The target is a dinitrogenase iron-molybdenum cofactor biosynthesis domain-containing protein from Desulfobacterales.

Target sequence, possibly a single domain of the protein: MKIALTVWEDRISPVFDVANRLLLADIKQGRMVKTSLMEINPGSLPQLVEIFKRMGISVLICGAISEIPANIISDGGIQLIPFISGKTDHILDAYIIGKPIMPAFAMPGVKRCRRRRGQLLPLSGNEPNRGKRPGRVSS

Starting nanobody, numbered sequentially along the chain: QVQLVESGGGLVQAGGSLRLSCAASGITVGDFSMAWYRQDPGKQRALVARIYDDGYILYDDSVKGRFTISRDNAKNTVHLQMNSLKPEDTAVYYCNARLLGKSADYWGQGTQVTVSS

The predicted pose of the binder on its target:
Amino acid sequence: MKIALTVWEDRISPVFDVANRLLLADIKQGRMVKTSLMEINPGSLPQLVEIFKRMGISVLICGAISEIPANIISDGGIQLIPFISGKTDHILDAYIIGKPIMPAFAMPGVKRCRRRRGQLLPLSGNEPNRGKRPGRVSS
Amino acid sequence: QVQLVESGGGLVQAGGSLRLSCAASGITVGDFSMAWYRQDPGKQRALVARIYDDGYILYDDSVKGRFTISRDNAKNTVHLQMNSLKPEDTAVYYCNARLLGKSADYWGQGTQVTVSS
Repeated sequence: MKIALTVWEDRISPVFDVANRLLLADIKQGRMVKTSLMEINPGSLPQLVEIFKRMGISVLICGAISEIPANIISDGGIQLIPFISGKTDHILDAYIIGKPIMPAFAMPGVKRCRRRRGQLLPLSGNEPNRGKRPGRVSS
Repeated sequence: QVQLVESGGGLVQAGGSLRLSCAASGITVGDFSMAWYRQDPGKQRALVARIYDDGYILYDDSVKGRFTISRDNAKNTVHLQMNSLKPEDTAVYYCNARLLGKSADYWGQGTQVTVSS
């Protein structure tokens, strides 16, 4: 399988909407066989989704993401794992070996009050079986 | 040229201990994500433990509490202390060095660990 992570240096990029780099990982039988970096334009989401489909990328791991980009990606058939923070290397290994990356790598303050714009998709309950964080925050 | 050389394998009775060492040349172990993998005959290599450049450590659940990975930057070595060994720990153990964004990892030649009941 192939997955993508939005990255900044050695960490998950804090905000997907302005991220300009992906780490691409090719995973076979529980082992990472290849990684590479790719530059992206966050303002070209339909093109990005088409690239993902053409490359066989099925999962995107990212930081904070606004509702419209999140919907475009999910509607394109890409599993979205948003609101993740931390070292890319740690998160990638946790994913590969099947350890849950939530809540271990959950972005701090994800449960805070929802912003008007949906820049943060607040989650107040759990969505344990969804692969997606709840969208409400509380403060 | 990068070279990873494992040592410390051998035959040990169940419940015993072994300490594996990985001597690195051509890289600085502190700059890499260093790991131990193991491979049963006819199977694929599986992660046992990884120590990252920032000191974070990840263990496979089957060895947690029994095995300890460590790094000695001054000697440019990585170790795996294996305690409370079980027959299912019998495998060839490989040292691995990884830097994300590179096309390939570095691997050692492997060292055999055999745990008799």

None of these binders has been made or assayed, so every structure and every effect on binding is a prediction.

The first mutant, Y59D/R98M, underperforms the starting design in silico. In the binder's CDR3, R98 lies against target M32 and forms salt bridges with D89 and D93, two acidic residues on a target helix. Methionine keeps the M32 contact but has no charge to offer the aspartates. In CDR2, D59 retains the tyrosine's backbone hydrogen bond to target K99 and adds a salt bridge to it. Elsewhere, the binder picks up contacts with target A94 and I97 and loses others with K87 and T35. The new ion pair probably fails to repay those lost at the helix, though the two mutations cannot be separated here. The starting design remains the running best.

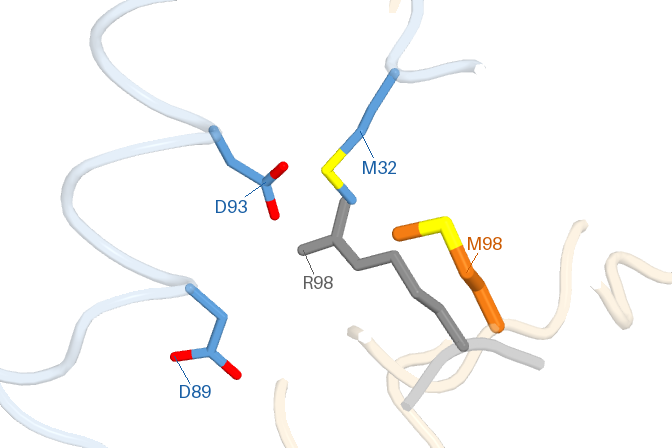
Binder mutation R98M beside target M32, D89 and D93, with the old side chain in gray, the new one in orange and target residues in blue. Each close-up shows one of several predicted models, with close polar atoms joined by dashes; the text counts only contacts that most of the models share.

R50H/S103Q is predicted to impair binding severely. The binder's R50, in CDR2, makes a salt bridge to target D93, while S103 in CDR3 only grazes the target strand at V33, K34 and T35. The mutant has no reliable placement on the target, so there are no new contacts to read. Histidine is shorter than arginine and mostly neutral, which makes loss of the salt bridge a likely cause, but the larger glutamine could also contribute.

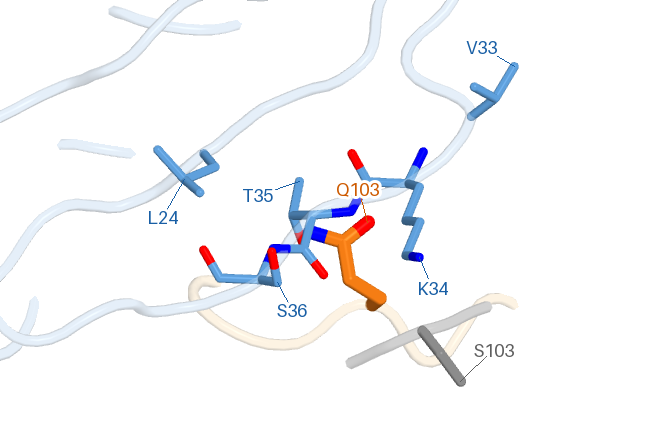
S103Q near target L24, V33, K34, T35 and S36, with the mutant overlaid on the earlier design's pose.

S33L is predicted to be very harmful. This CDR1 serine only brushes target D89, yet with leucine in its place the binding mode becomes uncertain. So light a contact hardly explains the result. One possibility is that a branched, nonpolar side chain crowds the aspartate and the binder residues around it.

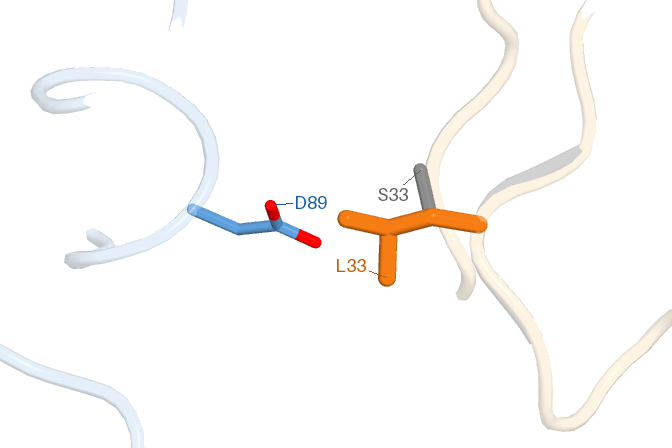
S33L next to target D89, with the mutant superposed on the earlier design's pose.

In silico, Y52K falls far below the running best. The binder's Y52, in CDR2, rests against D89, H90 and D93 of the target helix and hydrogen bonds to D93. A lysine might seem a natural partner for two aspartates, but no dependable complex emerges. I would infer that this spot needs the broad, rigid ring and its hydroxyl more than another positive charge.

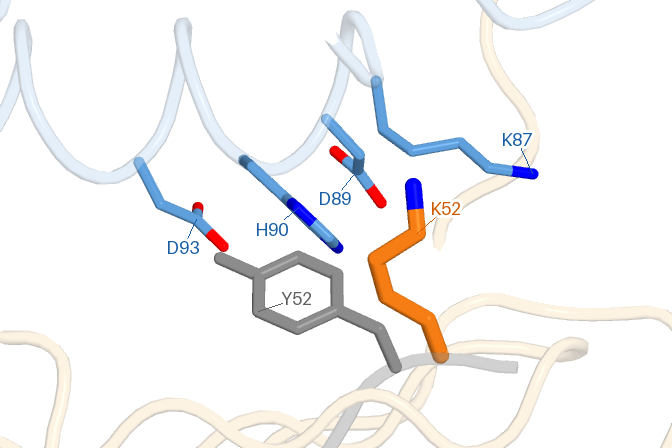
Y52K shown with target K87, D89, H90 and D93.

Y52N/R98H also underperforms by a wide margin in silico, with no settled pose. Both binder residues originally engage target D89 and D93. Asparagine can hydrogen bond but lacks the tyrosine's reach and surface, and histidine lacks the arginine's length and dependable charge. Either loss could be enough, and together they probably leave the helix poorly held.

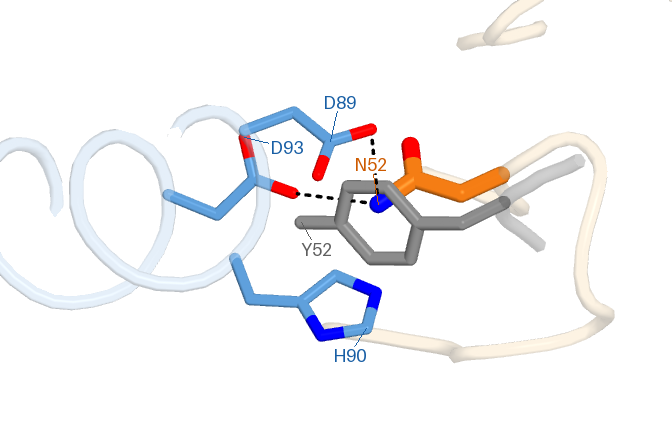
Y52N shown with target D89, H90 and D93.

On its own, R98Q is predicted to impair binding sharply. Glutamine is polar and fairly long, but it cannot reproduce the binder arginine's salt bridges to target D89 and D93, and the complex is no longer well defined. Because nothing else changes, this mutant shows that R98 itself matters. Its charge and its reach are the likely reasons.

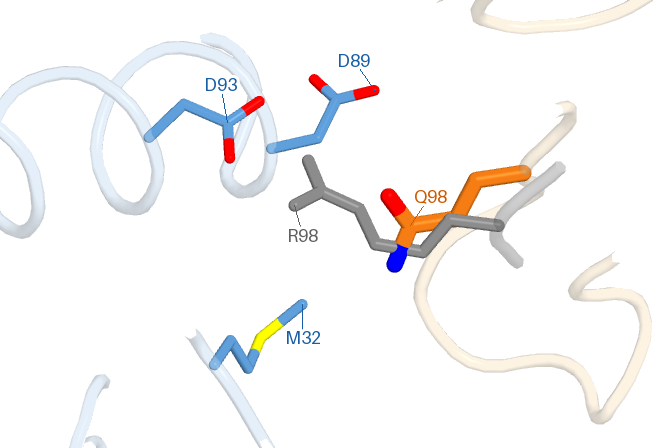
R98Q with target M32, D89 and D93 around it.

The prediction for L58M/R98A is that it is strongly harmful. The binder's L58, in CDR2, sits against target I97 and K99, and methionine is a fairly conservative replacement. Alanine at 98, however, removes both the charged group that pairs with the aspartates and the stalk that lies along target M32. No convincing pose survives. Given R98Q, the alanine could account for this unaided, so we learn little about methionine at 58.

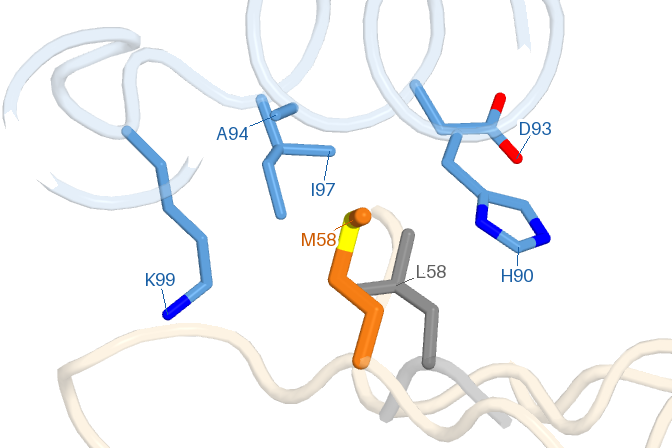
L58M among target H90, D93, A94, I97 and K99.

R98L/K102R underperforms badly in silico and cannot be placed with confidence. The binder's K102, in CDR3, has a backbone hydrogen bond to target T35, which arginine could in principle keep along with the positive charge. Suspicion therefore falls on leucine at 98, which might suit target M32 but offers nothing to the two carboxylates.

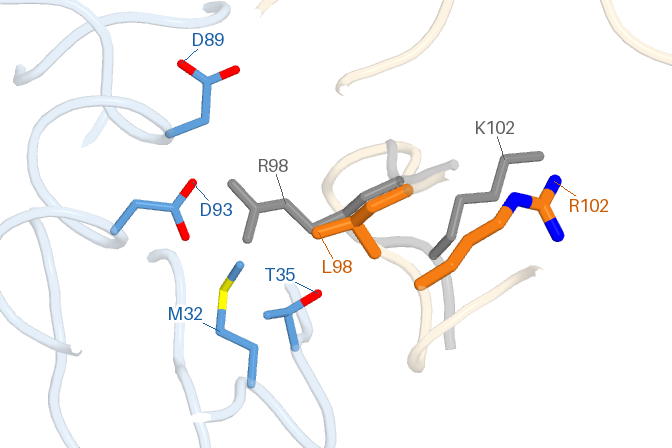
R98L and K102R with target M32, T35, D89 and D93.

Y52R/R98K is predicted to do great harm to binding. Both new binder side chains are positive and replace residues that face target D89 and D93, yet the pose is again unresolved. Charge complementarity alone is evidently insufficient. Arginine at 52 gives up the aromatic ring, and lysine at 98 lacks the flat guanidinium group that can share hydrogen bonds between carboxylates. Since Y52 has already proved sensitive, this does not establish that lysine fails at 98.

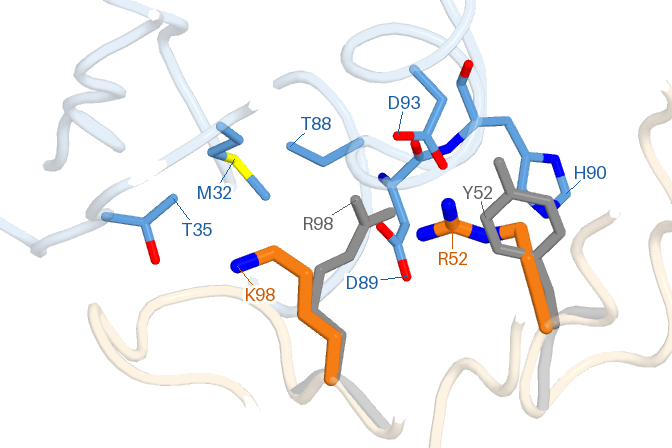
Y52R and R98K near target M32, T35, T88, D89, H90 and D93, with the mutant laid over the earlier design's pose.

D54G/G101A underperforms in silico, though less drastically. The binder's D54, in CDR2, touches target K87 and hydrogen bonds to H90, while G101 in CDR3 has a backbone hydrogen bond to target T35. Glycine at 54 removes the side chain altogether, and alanine at 101 may alter the loop's preferred shape. With no trustworthy pose for the mutant, the blame cannot be divided, and the starting design is still the running best.

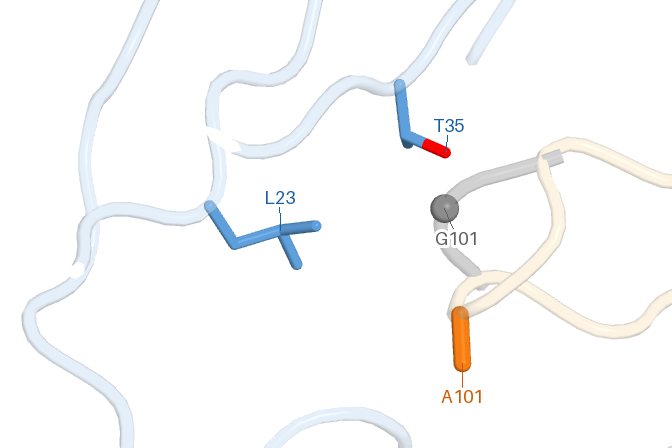
G101A near target L23 and T35, with the mutant set onto the earlier design's pose.

L100I is predicted to improve binding. The binder's L100, in CDR3, nestles among target L23, M32, T88, D89 and L92, whereas the isoleucine makes only glancing contact with D89. The binder also loses the salt bridge from R98 to target D89, the backbone hydrogen bond from G101 to target T35, and the packing of D54 against target K87, although that last pair is within salt-bridge range. In return, binder L47 meets target I97 and binder L58 meets target A94. These contacts do not readily explain the gain; the beta-branched side chain may favor a different CDR3 conformation. L100I is carried forward as the running best.

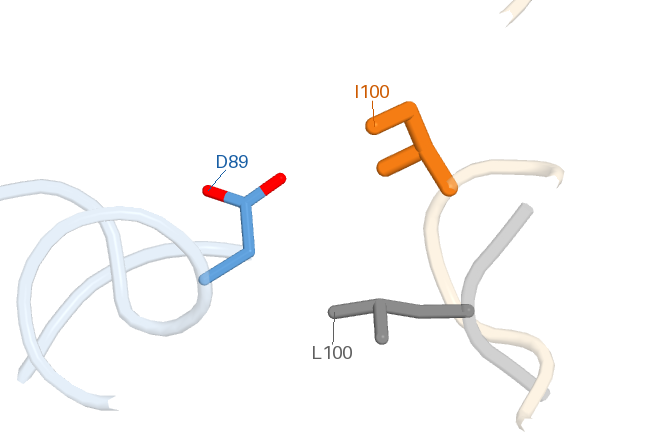
L100I beside target D89, with the previous binder superposed on the new pose.

Added to this background, R98L is predicted to be severely harmful. Binder R98 now contacts target M32 and pairs only with D93, but replacing it with leucine still leaves no credible pose. A nonpolar side chain apparently cannot stand in for the arginine here, which supports the idea that R98L was enough to sink the earlier R98L/K102R mutant.

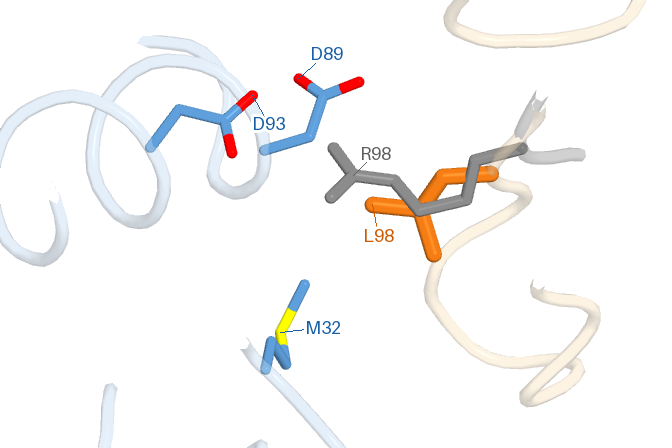
R98L shown with target M32, D89 and D93.

D54G/Y59I greatly underperforms the running best in silico, and its position on the target is uncertain. Glycine removes binder D54's salt bridge to target K87 and its hydrogen bond to H90. Binder Y59 reaches target K99 through a backbone hydrogen bond, which isoleucine could retain unless it disturbs the local fold. D54G is the more obvious suspect, having now appeared in two losing mutants, but it has not been examined alone.

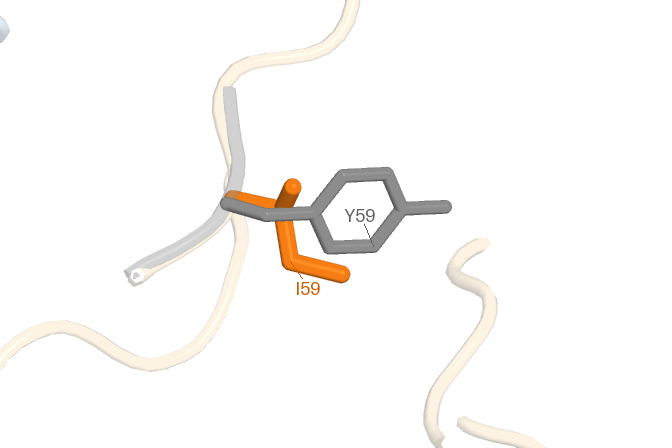
Y59I in the binder, with no target residue near enough to be drawn.

A large predicted impairment of binding follows from D54L/Y56G. Both CDR2 residues engage target H90, D54 through a hydrogen bond and Y56 by lying against it. Leucine can make neither that hydrogen bond nor the salt bridge to target K87, and glycine removes the ring. The mutant has no well-determined pose, plausibly because this part of CDR2 loses its polar and aromatic contacts at once.

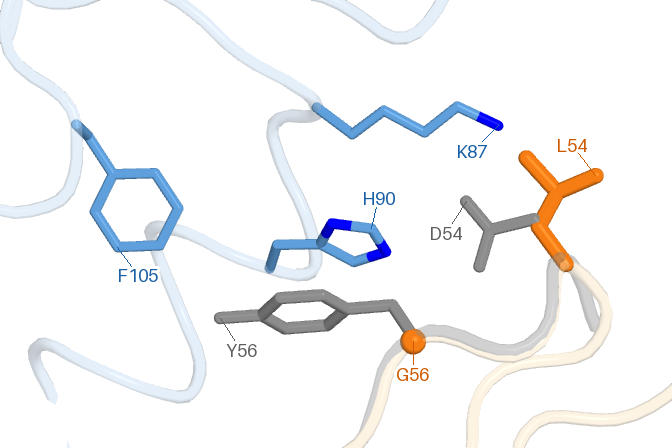
D54L and Y56G near target K87, H90 and F105, with the mutant overlaid on the earlier design's pose.

G30S/G101F outperforms the running best in silico. Neither binder glycine has a steady target contact in this background, and S30 in CDR1 gains none. F101, by contrast, settles against target V7, D10, L23, L37 and T88, a largely nonpolar patch that suits an aromatic ring. The pose shifts: binder I100 now reaches target L23 and M32, and binder R98 recovers its salt bridge to target D89, while binder L58 leaves target A94. Burial of the phenylalanine is the likeliest source of the gain, though an indirect effect of the serine cannot be excluded. Both mutations join the running best.

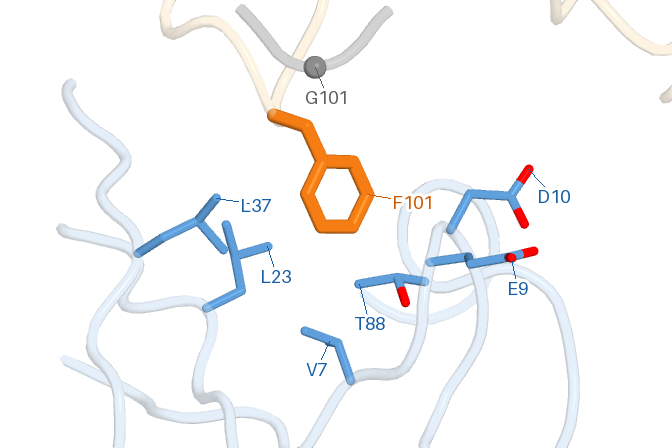
G101F shown with target V7, E9, D10, L23, L37 and T88.

S103D/D105N is predicted to be helpful. Both CDR3 residues face the target strand that runs through M32 and T35. Binder S103 by now hydrogen bonds to the backbone of target T35, and aspartate keeps that bond while adding closer contact with the threonine. Binder D105 only skims target M32, whereas asparagine hydrogen bonds to its backbone, perhaps because an amide can donate as well as accept. Binder I100 trades target M32 for L92, and binder L58 loses a contact with target D93. A better polar match to the strand is a reasonable explanation, although neither mutation can be credited alone. Both are kept.

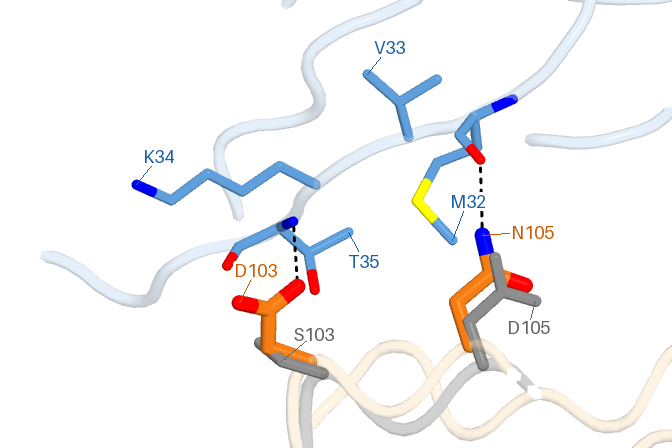
S103D and D105N alongside target M32, V33, K34 and T35.

The best design overall is G30S/L100I/G101F/S103D/D105N, which far outperforms the starting nanobody in silico and has a confidently modelled interface.

Final sequence: QVQLVESGGGLVQAGGSLRLSCAASGITVSDFSMAWYRQDPGKQRALVARIYDDGYILYDDSVKGRFTISRDNAKNTVHLQMNSLKPEDTAVYYCNARLIFKDANYWGQGTQVTVSS

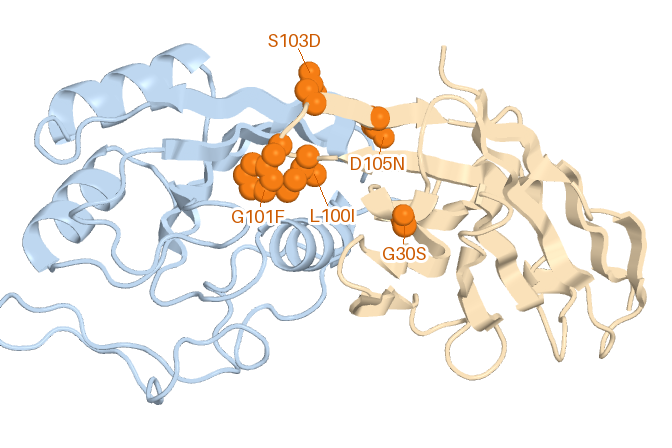
The whole final complex, with the target in pale blue, the binder in pale orange and the side chains that differ from the start as orange spheres.

Against this target, the predictions favor a binder that holds the acidic helix with both charge and shape. That means arginine at binder 98 for target D89 and D93, and tyrosine at binder 52 lying across D89, H90 and D93. They also favor keeping the supporting CDR2 residues, on weaker evidence because these were changed only in pairs: R50 for target D93, D54 for target K87 and H90, and Y56 for target H90. At the margins of the final model, binder L58 meets target I97 and K99, binder D61 pairs with target K99, and binder Y37 and W107 lie against target R31.

The predicted gains center on CDR3. The favored arrangement has isoleucine at binder 100 and an aromatic ring at 101, together covering the patch formed by target V7, L23, L37, T88 and L92. Short polar side chains at binder 103 and 105 then hydrogen bond to the target backbone at T35 and M32. The predictions argue against neutral replacements for binder R98, against exchanging the Y52 ring for a positive charge, against leucine in place of the small S33, and against stripping away the CDR2 side chains that hold target H90.